# A nanobody interface on a Vibrionaceae PRD domain-containing protein

A lone arginine stands among the aspartates, glutamates and hydrophobic side chains of the site considered here. The target is a PRD domain-containing protein from Vibrionaceae, possibly a single domain of it, and the binder is a 118-residue nanobody (VHH).

Target sequence: MISQVAHDGTVKAVDLLVSEWQLDTSTEQLQMAMTHLARATDRILSDQPITQGLDEDILAEIISDDDFPVIQATNRQILGGFGIEQAPDAENTFFLSNLFSLYCAK

Starting nanobody: QVQLQESGGGLVQAGGSLRLSCAASAAFSDILAFGWYRQAPGKERAAAAAAASGGATYAADSVKGRFTISRDNAKNTVYLQMNSLKPEDTAVYYCAALDRRGNGALYWGQGTQVTVSS

Modelled complex:
Amino acid sequence: MISQVAHDGTVKAVDLLVSEWQLDTSTEQLQMAMTHLARATDRILSDQPITQGLDEDILAEIISDDDFPVIQATNRQILGGFGIEQAPDAENTFFLSNLFSLYCAK
Amino acid sequence: QVQLQESGGGLVQAGGSLRLSCAASAAFSDILAFGWYRQAPGKERAAAAAAASGGATYAADSVKGRFTISRDNAKNTVYLQMNSLKPEDTAVYYCAALDRRGNGALYWGQGTQVTVSS
Repeated sequence: MISQVAHDGTVKAVDLLVSEWQLDTSTEQLQMAMTHLARATDRILSDQPITQGLDEDILAEIISDDDFPVIQATNRQILGGFGIEQAPDAENTFFLSNLFSLYCAK
Repeated sequence: QVQLQESGGGLVQAGGSLRLSCAASAAFSDILAFGWYRQAPGKERAAAAAAASGGATYAADSVKGRFTISRDNAKNTVYLQMNSLKPEDTAVYYCAALDRRGNGALYWGQGTQVTVSS
């Protein structure tokens, strides 16, 4: 069960990604990424974030992508929709990884 | 909040080397990762190399084996060692820092010109 804030922010994120990245809402990839977003933000808002983030090799690869600035800007906009101004490192690295994967599939 | 200043660019002959530096105005302890990007005339900005805070590095395929990113935490400085330079490496090179605060705000330097003559 997720909070109303996590649900509402996730709906906004889906709307943004559909409008800006032309993503198909019926894909398993988008549904799984948004399920993770809702659960991860709910953890953050209840002060129970995960502590172990994405593998550092993978993070370096994501940051070395030409489109990373767009992906990071979108991540900040999405998290702002939940009222999250500073996501814990470990959670944030997975948000970035999921958005990177969605961007690559669009 | 984080200010980055690149230096070390210039004119170099093909096959030569340069080392770029990127000095930060504040301690690197709040930085999740650093990146070097470049923009050639008439081209979109492209990634060249990145380093995560734990030491993992990555270089784009076009520069792999020739460019090496490193850092000196005591000097709050990130480096890009560029070897075996080619005319197609001619670009403005930008340092970027992924701040772990502010949902990973991405800060950019002002850029330094690298020109490789044939």

All structures are computer models, and all effects on binding are predictions made by scoring them, not measurements. Numbering is sequential along each chain and follows no antibody scheme. Each mutant is made from, and compared with, the best design so far, called the reference. Replacements are always in the binder.

At the start, the binder's CDR2 lies along the target helix spanning Glu56 to Ser64. Framework residues Tyr37, Ala47 and Trp108 meet the target between Ile63 and Pro69, and CDR3 reaches from target Phe68 and Gln72 to Arg76 and Asp89.

## CDR2 at target Glu56, and the middle of CDR3

The mutant carrying A52V in CDR2 and R101S in CDR3 is superior by the score and becomes the reference. Binder Ala52 rests only against target Glu56, whereas Val52 also reaches Leu59 and Ala60, although binder Ala33 loses its packing with target Ile63. Binder residue 101 merely grazes target Gln86 as either arginine or serine. Fuller coverage of the helix by valine is a plausible cause, but the two replacements are not tested separately.

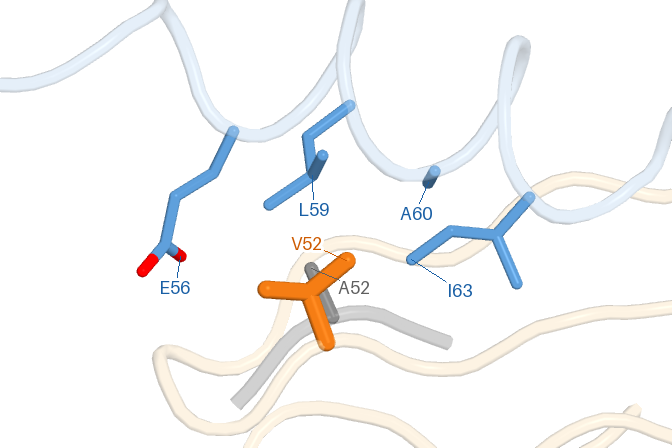
A52V beside target Glu56, Leu59, Ala60 and Ile63, with the old side chain in gray, the new one in orange and target residues in blue. Here and below, any dashes link polar atoms that lie close in one sampled model; a bond that most other predictions lack is treated as absent in the text.

G54R, in CDR2, is predicted to be very harmful. Binder Gly54 forms a backbone hydrogen bond to target Glu56, and with arginine the nanobody cannot be placed reliably. A positive charge might seem suited to this acidic surface, but the loop may depend on glycine's small size or backbone freedom.

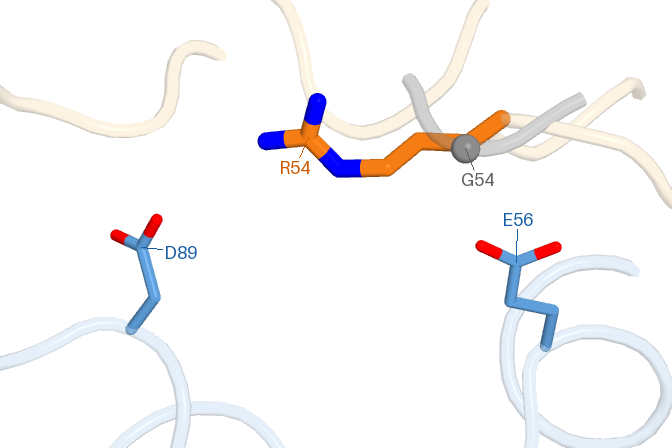
G54R with target Glu56 and Asp89.

With S101R and G102N in CDR3, the modelled interaction gets weaker. The restored Arg101 only brushes target Gln86, as serine does. Binder Gly102 has marginal contact with target Glu85 and Gln86, while Asn102 makes a backbone hydrogen bond to target Arg76. These contacts do not explain the decline.

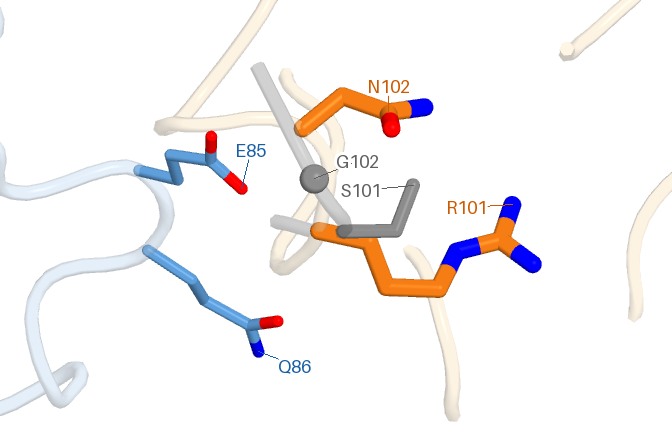
G102N and S101R with target Glu85 and Gln86.

Combining V52Y in CDR2 with G104H in CDR3 has a strongly negative predicted effect. In the reference, Val52 fits against target Glu56, Leu59 and Ala60, and the Gly104 backbone bonds to target Gln72. The mutant yields no dependable complex. Either new ring could crowd a closely fitted position, and their effects cannot be told apart.

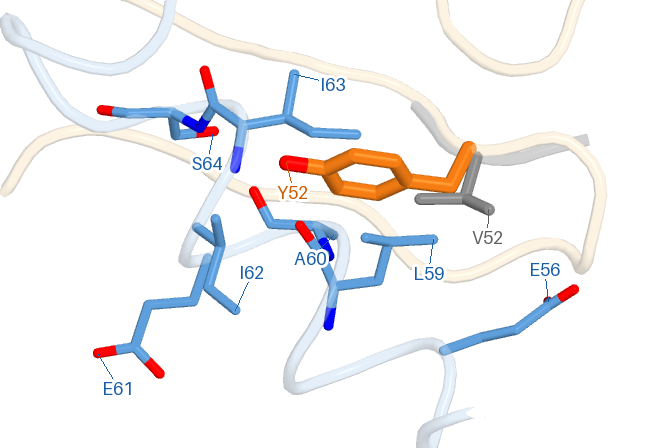
V52Y, overlaid on the reference pose, with the target stretch from Glu56 to Ser64.

## The target surface around Ile63, Phe68 and Gln72

L98Y, in CDR3, is far inferior by the score. Binder Leu98 lies against target Phe68 and Gln72, while the tyrosine mutant has no well-defined binding mode. An aliphatic side chain suits the neighbouring phenyl ring, and a longer, rigid one with a polar tip probably fits the space less well.

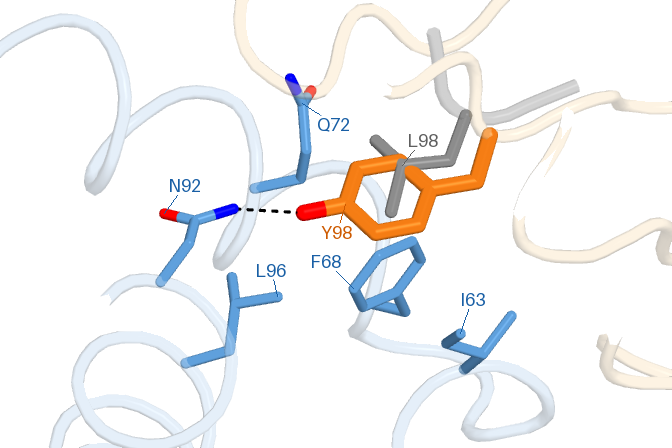
L98Y among target Ile63, Phe68, Gln72, Asn92 and Leu96.

The CDR3 pair N103Y and G104R is predicted to be harmful. Binder residue 103 keeps its backbone hydrogen bond to target Arg76, but its packing shifts from that arginine to Glu85 and Gln86. Binder Arg104 retains glycine's backbone bond to target Gln72 and adds no salt bridge. The extra bulk appears to rearrange contacts without improving them.

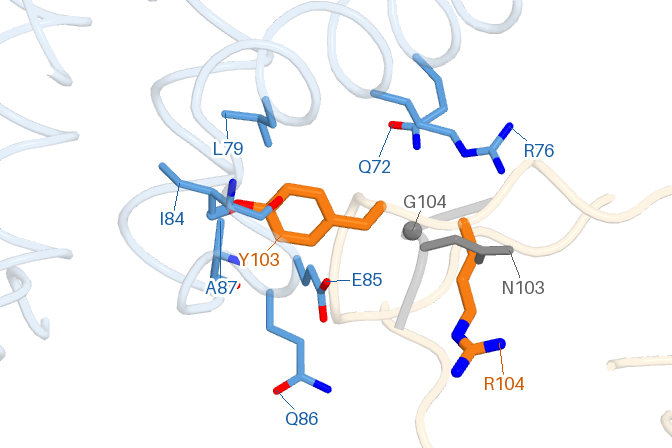
N103Y and G104R with target Gln72, Arg76, Leu79 and Ile84 to Ala87.

A50Y, in CDR2, makes the modelled interaction much weaker. Binder Ala50 sits against target Ile63 and Ser64, with a backbone hydrogen bond to the serine. No trustworthy arrangement emerges for tyrosine, which suggests that the helix approaches too closely to admit a ring.

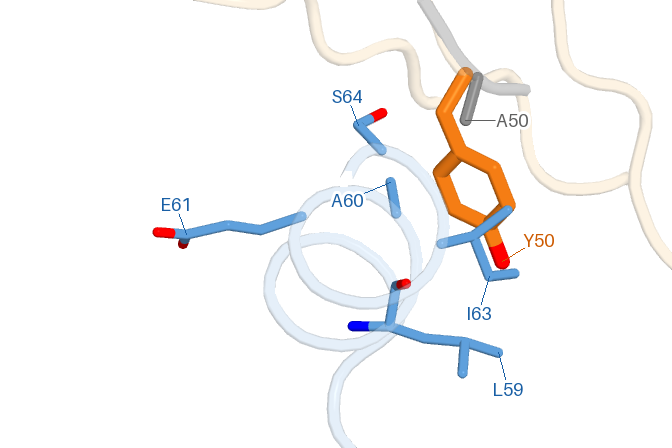
A50Y, overlaid on the reference pose, with target Leu59, Ala60, Glu61, Ile63 and Ser64.

For L106F in CDR3, the predicted effect is strongly negative. Binder Leu106 touches target Pro69, and phenylalanine extends this to Phe68 and Gln72. Elsewhere, binder Ala33 regains target Ile63, but binder Ala50 loses its backbone bond to target Ser64. The ring may shift the nanobody, although the contacts alone do not account for so large a penalty.

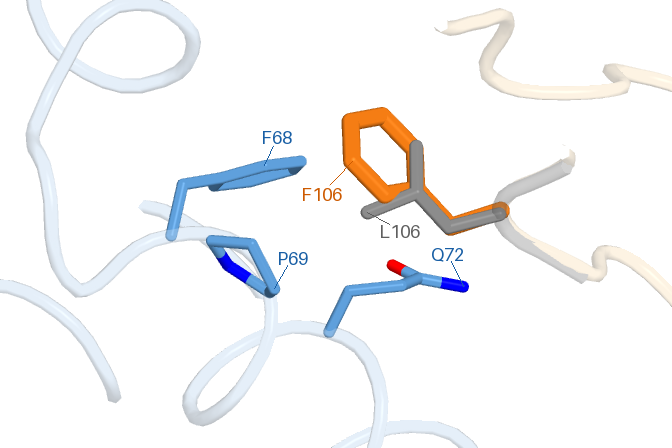
L106F with target Phe68, Pro69 and Gln72.

The CDR3 mutant G102I is markedly inferior by the score. Glycine's glancing contact with target Glu85 and Gln86 gives way to an equally faint one with Arg76. Again binder Ala33 gains target Ile63 while binder Ala50 loses its bond to target Ser64. Together with the Asn102 mutant, this suggests that the loop favors glycine's flexibility.

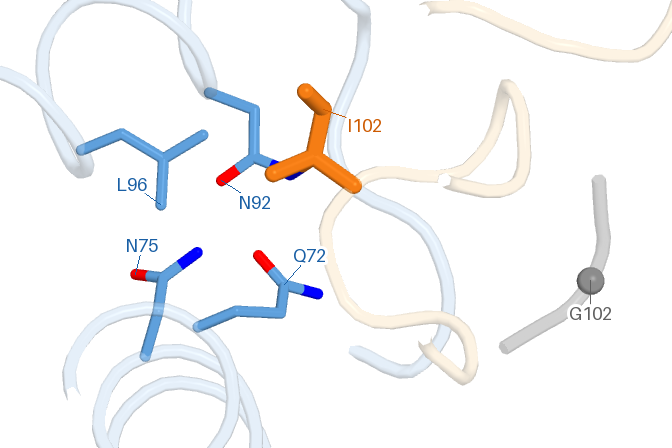
G102I, with the earlier binder overlaid on the new pose, and target Gln72, Asn75, Asn92 and Leu96.

## CDR1 and CDR2 along the target helix

L32A in CDR1 and Y58L in CDR2 are together predicted to be very harmful. Binder Leu32 only skims target Asp89 in the reference, whereas binder Tyr58 covers target Ala60, Glu61 and Ser64. The mutant's placement is uncertain. Losing the broad tyrosine surface may matter more, but neither replacement is examined alone.

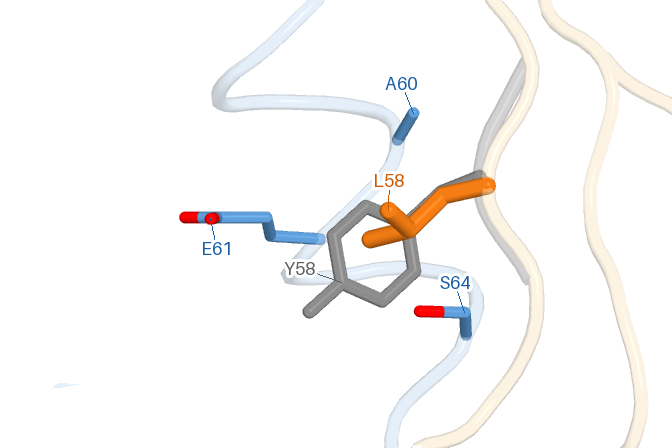
Y58L with target Ala60, Glu61 and Ser64.

With A33I in CDR1, the modelled interaction becomes far weaker. Binder Ala33 is just within reach of target Ile63, so a larger hydrophobic group might be expected to fill the gap. Instead, no reliable complex is obtained, perhaps because a β-branched side chain crowds the neighbouring binder loops.

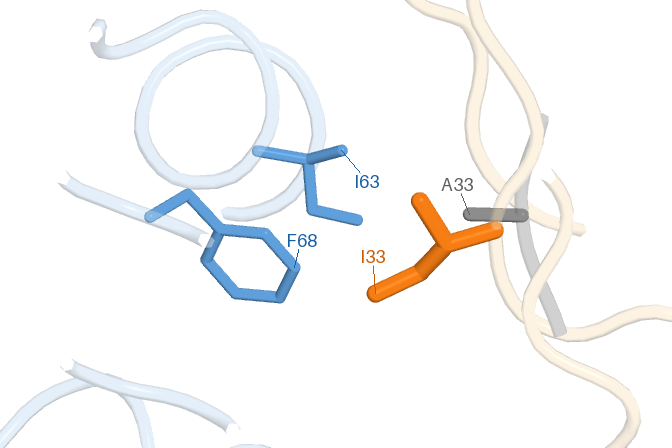
A33I, overlaid on the reference pose, with target Ile63 and Phe68.

The CDR2 combination of A50T and G54Y is far inferior by the score. In the reference, Ala50 meets target Ile63 and Ser64 and Gly54 bonds to target Glu56, but the mutant is too poorly defined for contacts to be assigned. The result agrees with the single replacements at both positions, where added bulk also fares badly.

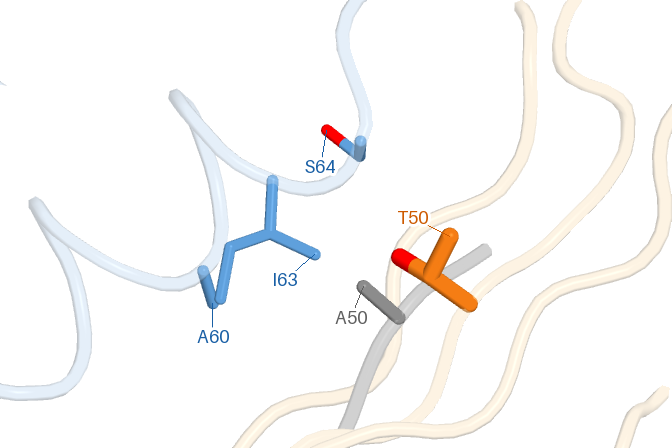
A50T with target Ala60, Ile63 and Ser64.

## The acidic helix face and the Asp89 edge of the target

D99E, in CDR3, is predicted to be helpful and is carried forward into the reference. Neither aspartate nor glutamate makes a persistent contact with the target, so the interface offers no direct explanation. The extra methylene preserves the charge and might influence how the loop is held.

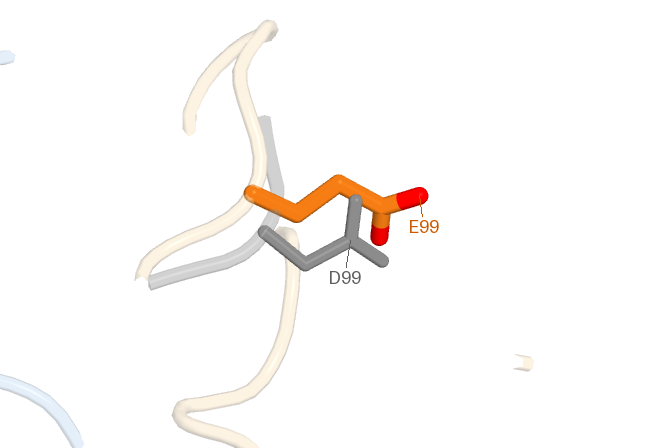
D99E, with no target residue near enough to be drawn.

The predicted effect of A56T in CDR2 with R100S in CDR3 is negative. Binder Thr56 keeps alanine's packing against target Glu56 and Asp57 and adds a hydrogen bond to the glutamate. Binder Ser100 offers target Asp89 a hydrogen bond in place of arginine's salt bridge and packing. Binder Leu32 now also meets Asp89, while binder Asn103 loses a bond to the target Glu85 backbone. The new contacts apparently fail to repay the losses, though neither replacement can be blamed alone.

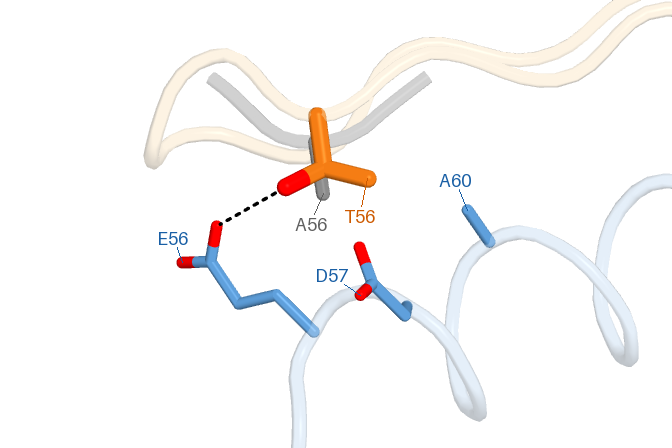
A56T with target Glu56, Asp57 and Ala60.

When Y58K in CDR2 accompanies R100S, the modelled interaction gets stronger, and this mutant becomes the reference. Binder Lys58 preserves tyrosine's packing against target Ala60, Glu61 and Ser64 and adds a salt bridge to Glu61. Binder Ser100 and Leu32 engage target Asp89 as in the preceding mutant. Backbone-mediated bonds are lost from binder Ala50 to target Ser64, and from binder Asn103 to target Arg76 and Ile84.

Because both mutants share R100S, their difference points to Y58K being the more favorable partner. Lysine plausibly suits this helix by laying its methylene groups on the surface and presenting its charge to a glutamate. The effect of R100S alone remains unknown.

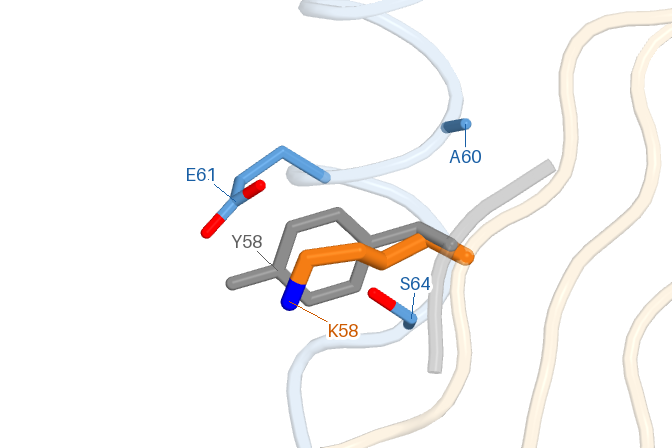
Y58K with target Ala60, Glu61 and Ser64.

A50N, in CDR2, is predicted to be strongly harmful. Asparagine keeps alanine's contacts with target Ile63 and Ser64 and hydrogen-bonds to the serine, but gives up Ala60. Binder Ala33 gains packing with target Ile63, and the backbones of binder Lys58 and Asn103 bond to target Ser64 and Arg76, respectively. In exchange, binder Ala47 leaves target Asp65, and binder Gly54 and Gly102 lose their backbone bonds to target Glu56 and Ala87. Such scattered changes suggest that even modest enlargement here reseats the nanobody.

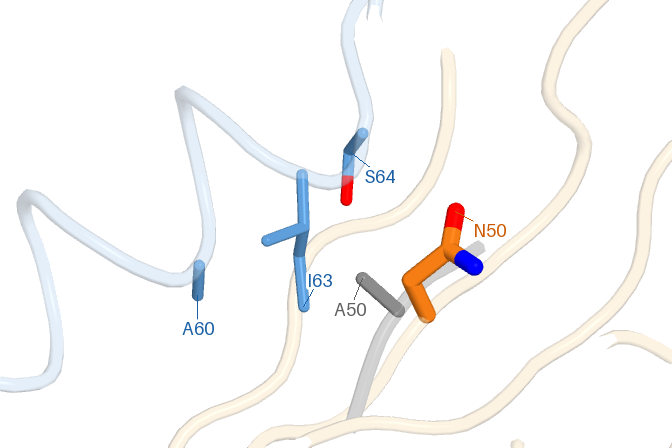
A50N with target Ala60, Ile63 and Ser64.

The CDR3 mutant with S100D and S101D is inferior by the score. Binder Ser100 hydrogen-bonds to target Asp89, as does the backbone of binder Ser101. Asp100 loses the first bond, while Asp101 keeps the second and adds one to the Asp89 backbone. Both new carboxylates lie near the target's own, and repulsion probably outweighs the added bond.

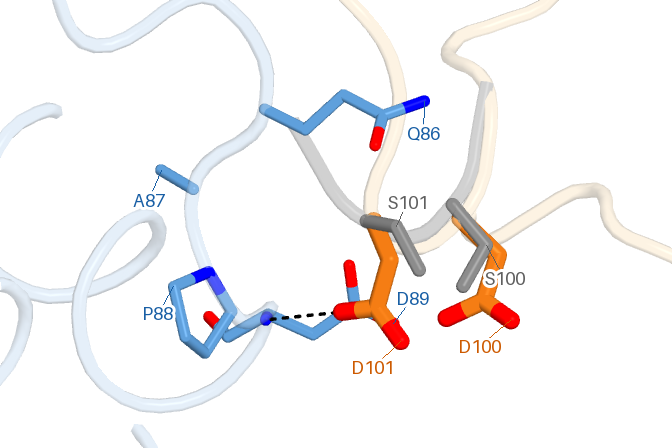
S100D and S101D with target Gln86, Ala87, Pro88 and Asp89.

## The interface as a whole

The best design carries A52V, Y58K, D99E, R100S and R101S. It is far superior to the starting nanobody by the score, and its interface is predicted with confidence.

Final nanobody: QVQLQESGGGLVQAGGSLRLSCAASAAFSDILAFGWYRQAPGKERAAAAAAVSGGATKAADSVKGRFTISRDNAKNTVYLQMNSLKPEDTAVYYCAALESSGNGALYWGQGTQVTVSS

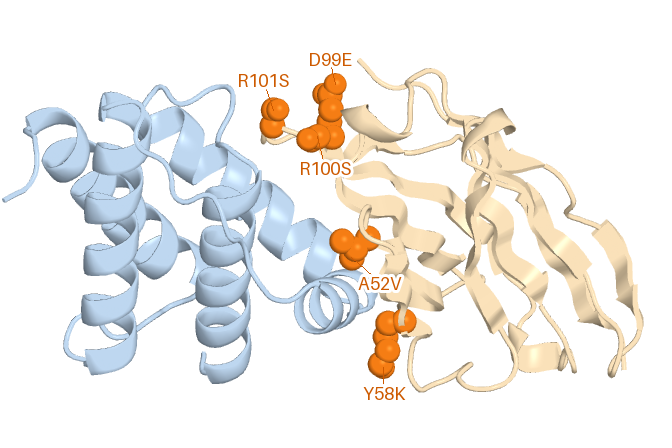
The whole final complex, with the target in pale blue, the binder in pale orange and side chains that differ from the start as orange spheres.

The predictions favor a binder that lies close against the target helix from Glu56 to Ser64. That means alanine at binder position 50, glycine at 54 and, on the evidence of paired replacements, a compact hydrophobic residue at 52 and a lysine at 58 facing target Glu61. Around target Ile63 to Gln72, they favor a small residue at binder position 33 and leucine over the aromatic residues tried at 98 and 106. Framework Tyr37, Arg45, Ala47 and Trp108 also carry this part of the interface, though none is varied.

In CDR3, the favored design has serines at 100 and 101 bonding to target Asp89, glycines at 102 and 104 whose backbones bond to target Ala87 and Gln72, and a glutamate at 99 whose predicted benefit is unexplained. The models argue against carboxylates beside target Asp89 and against enlarging binder positions 33, 50, 54, 98, 102 or 106, even when the larger side chain makes additional contacts.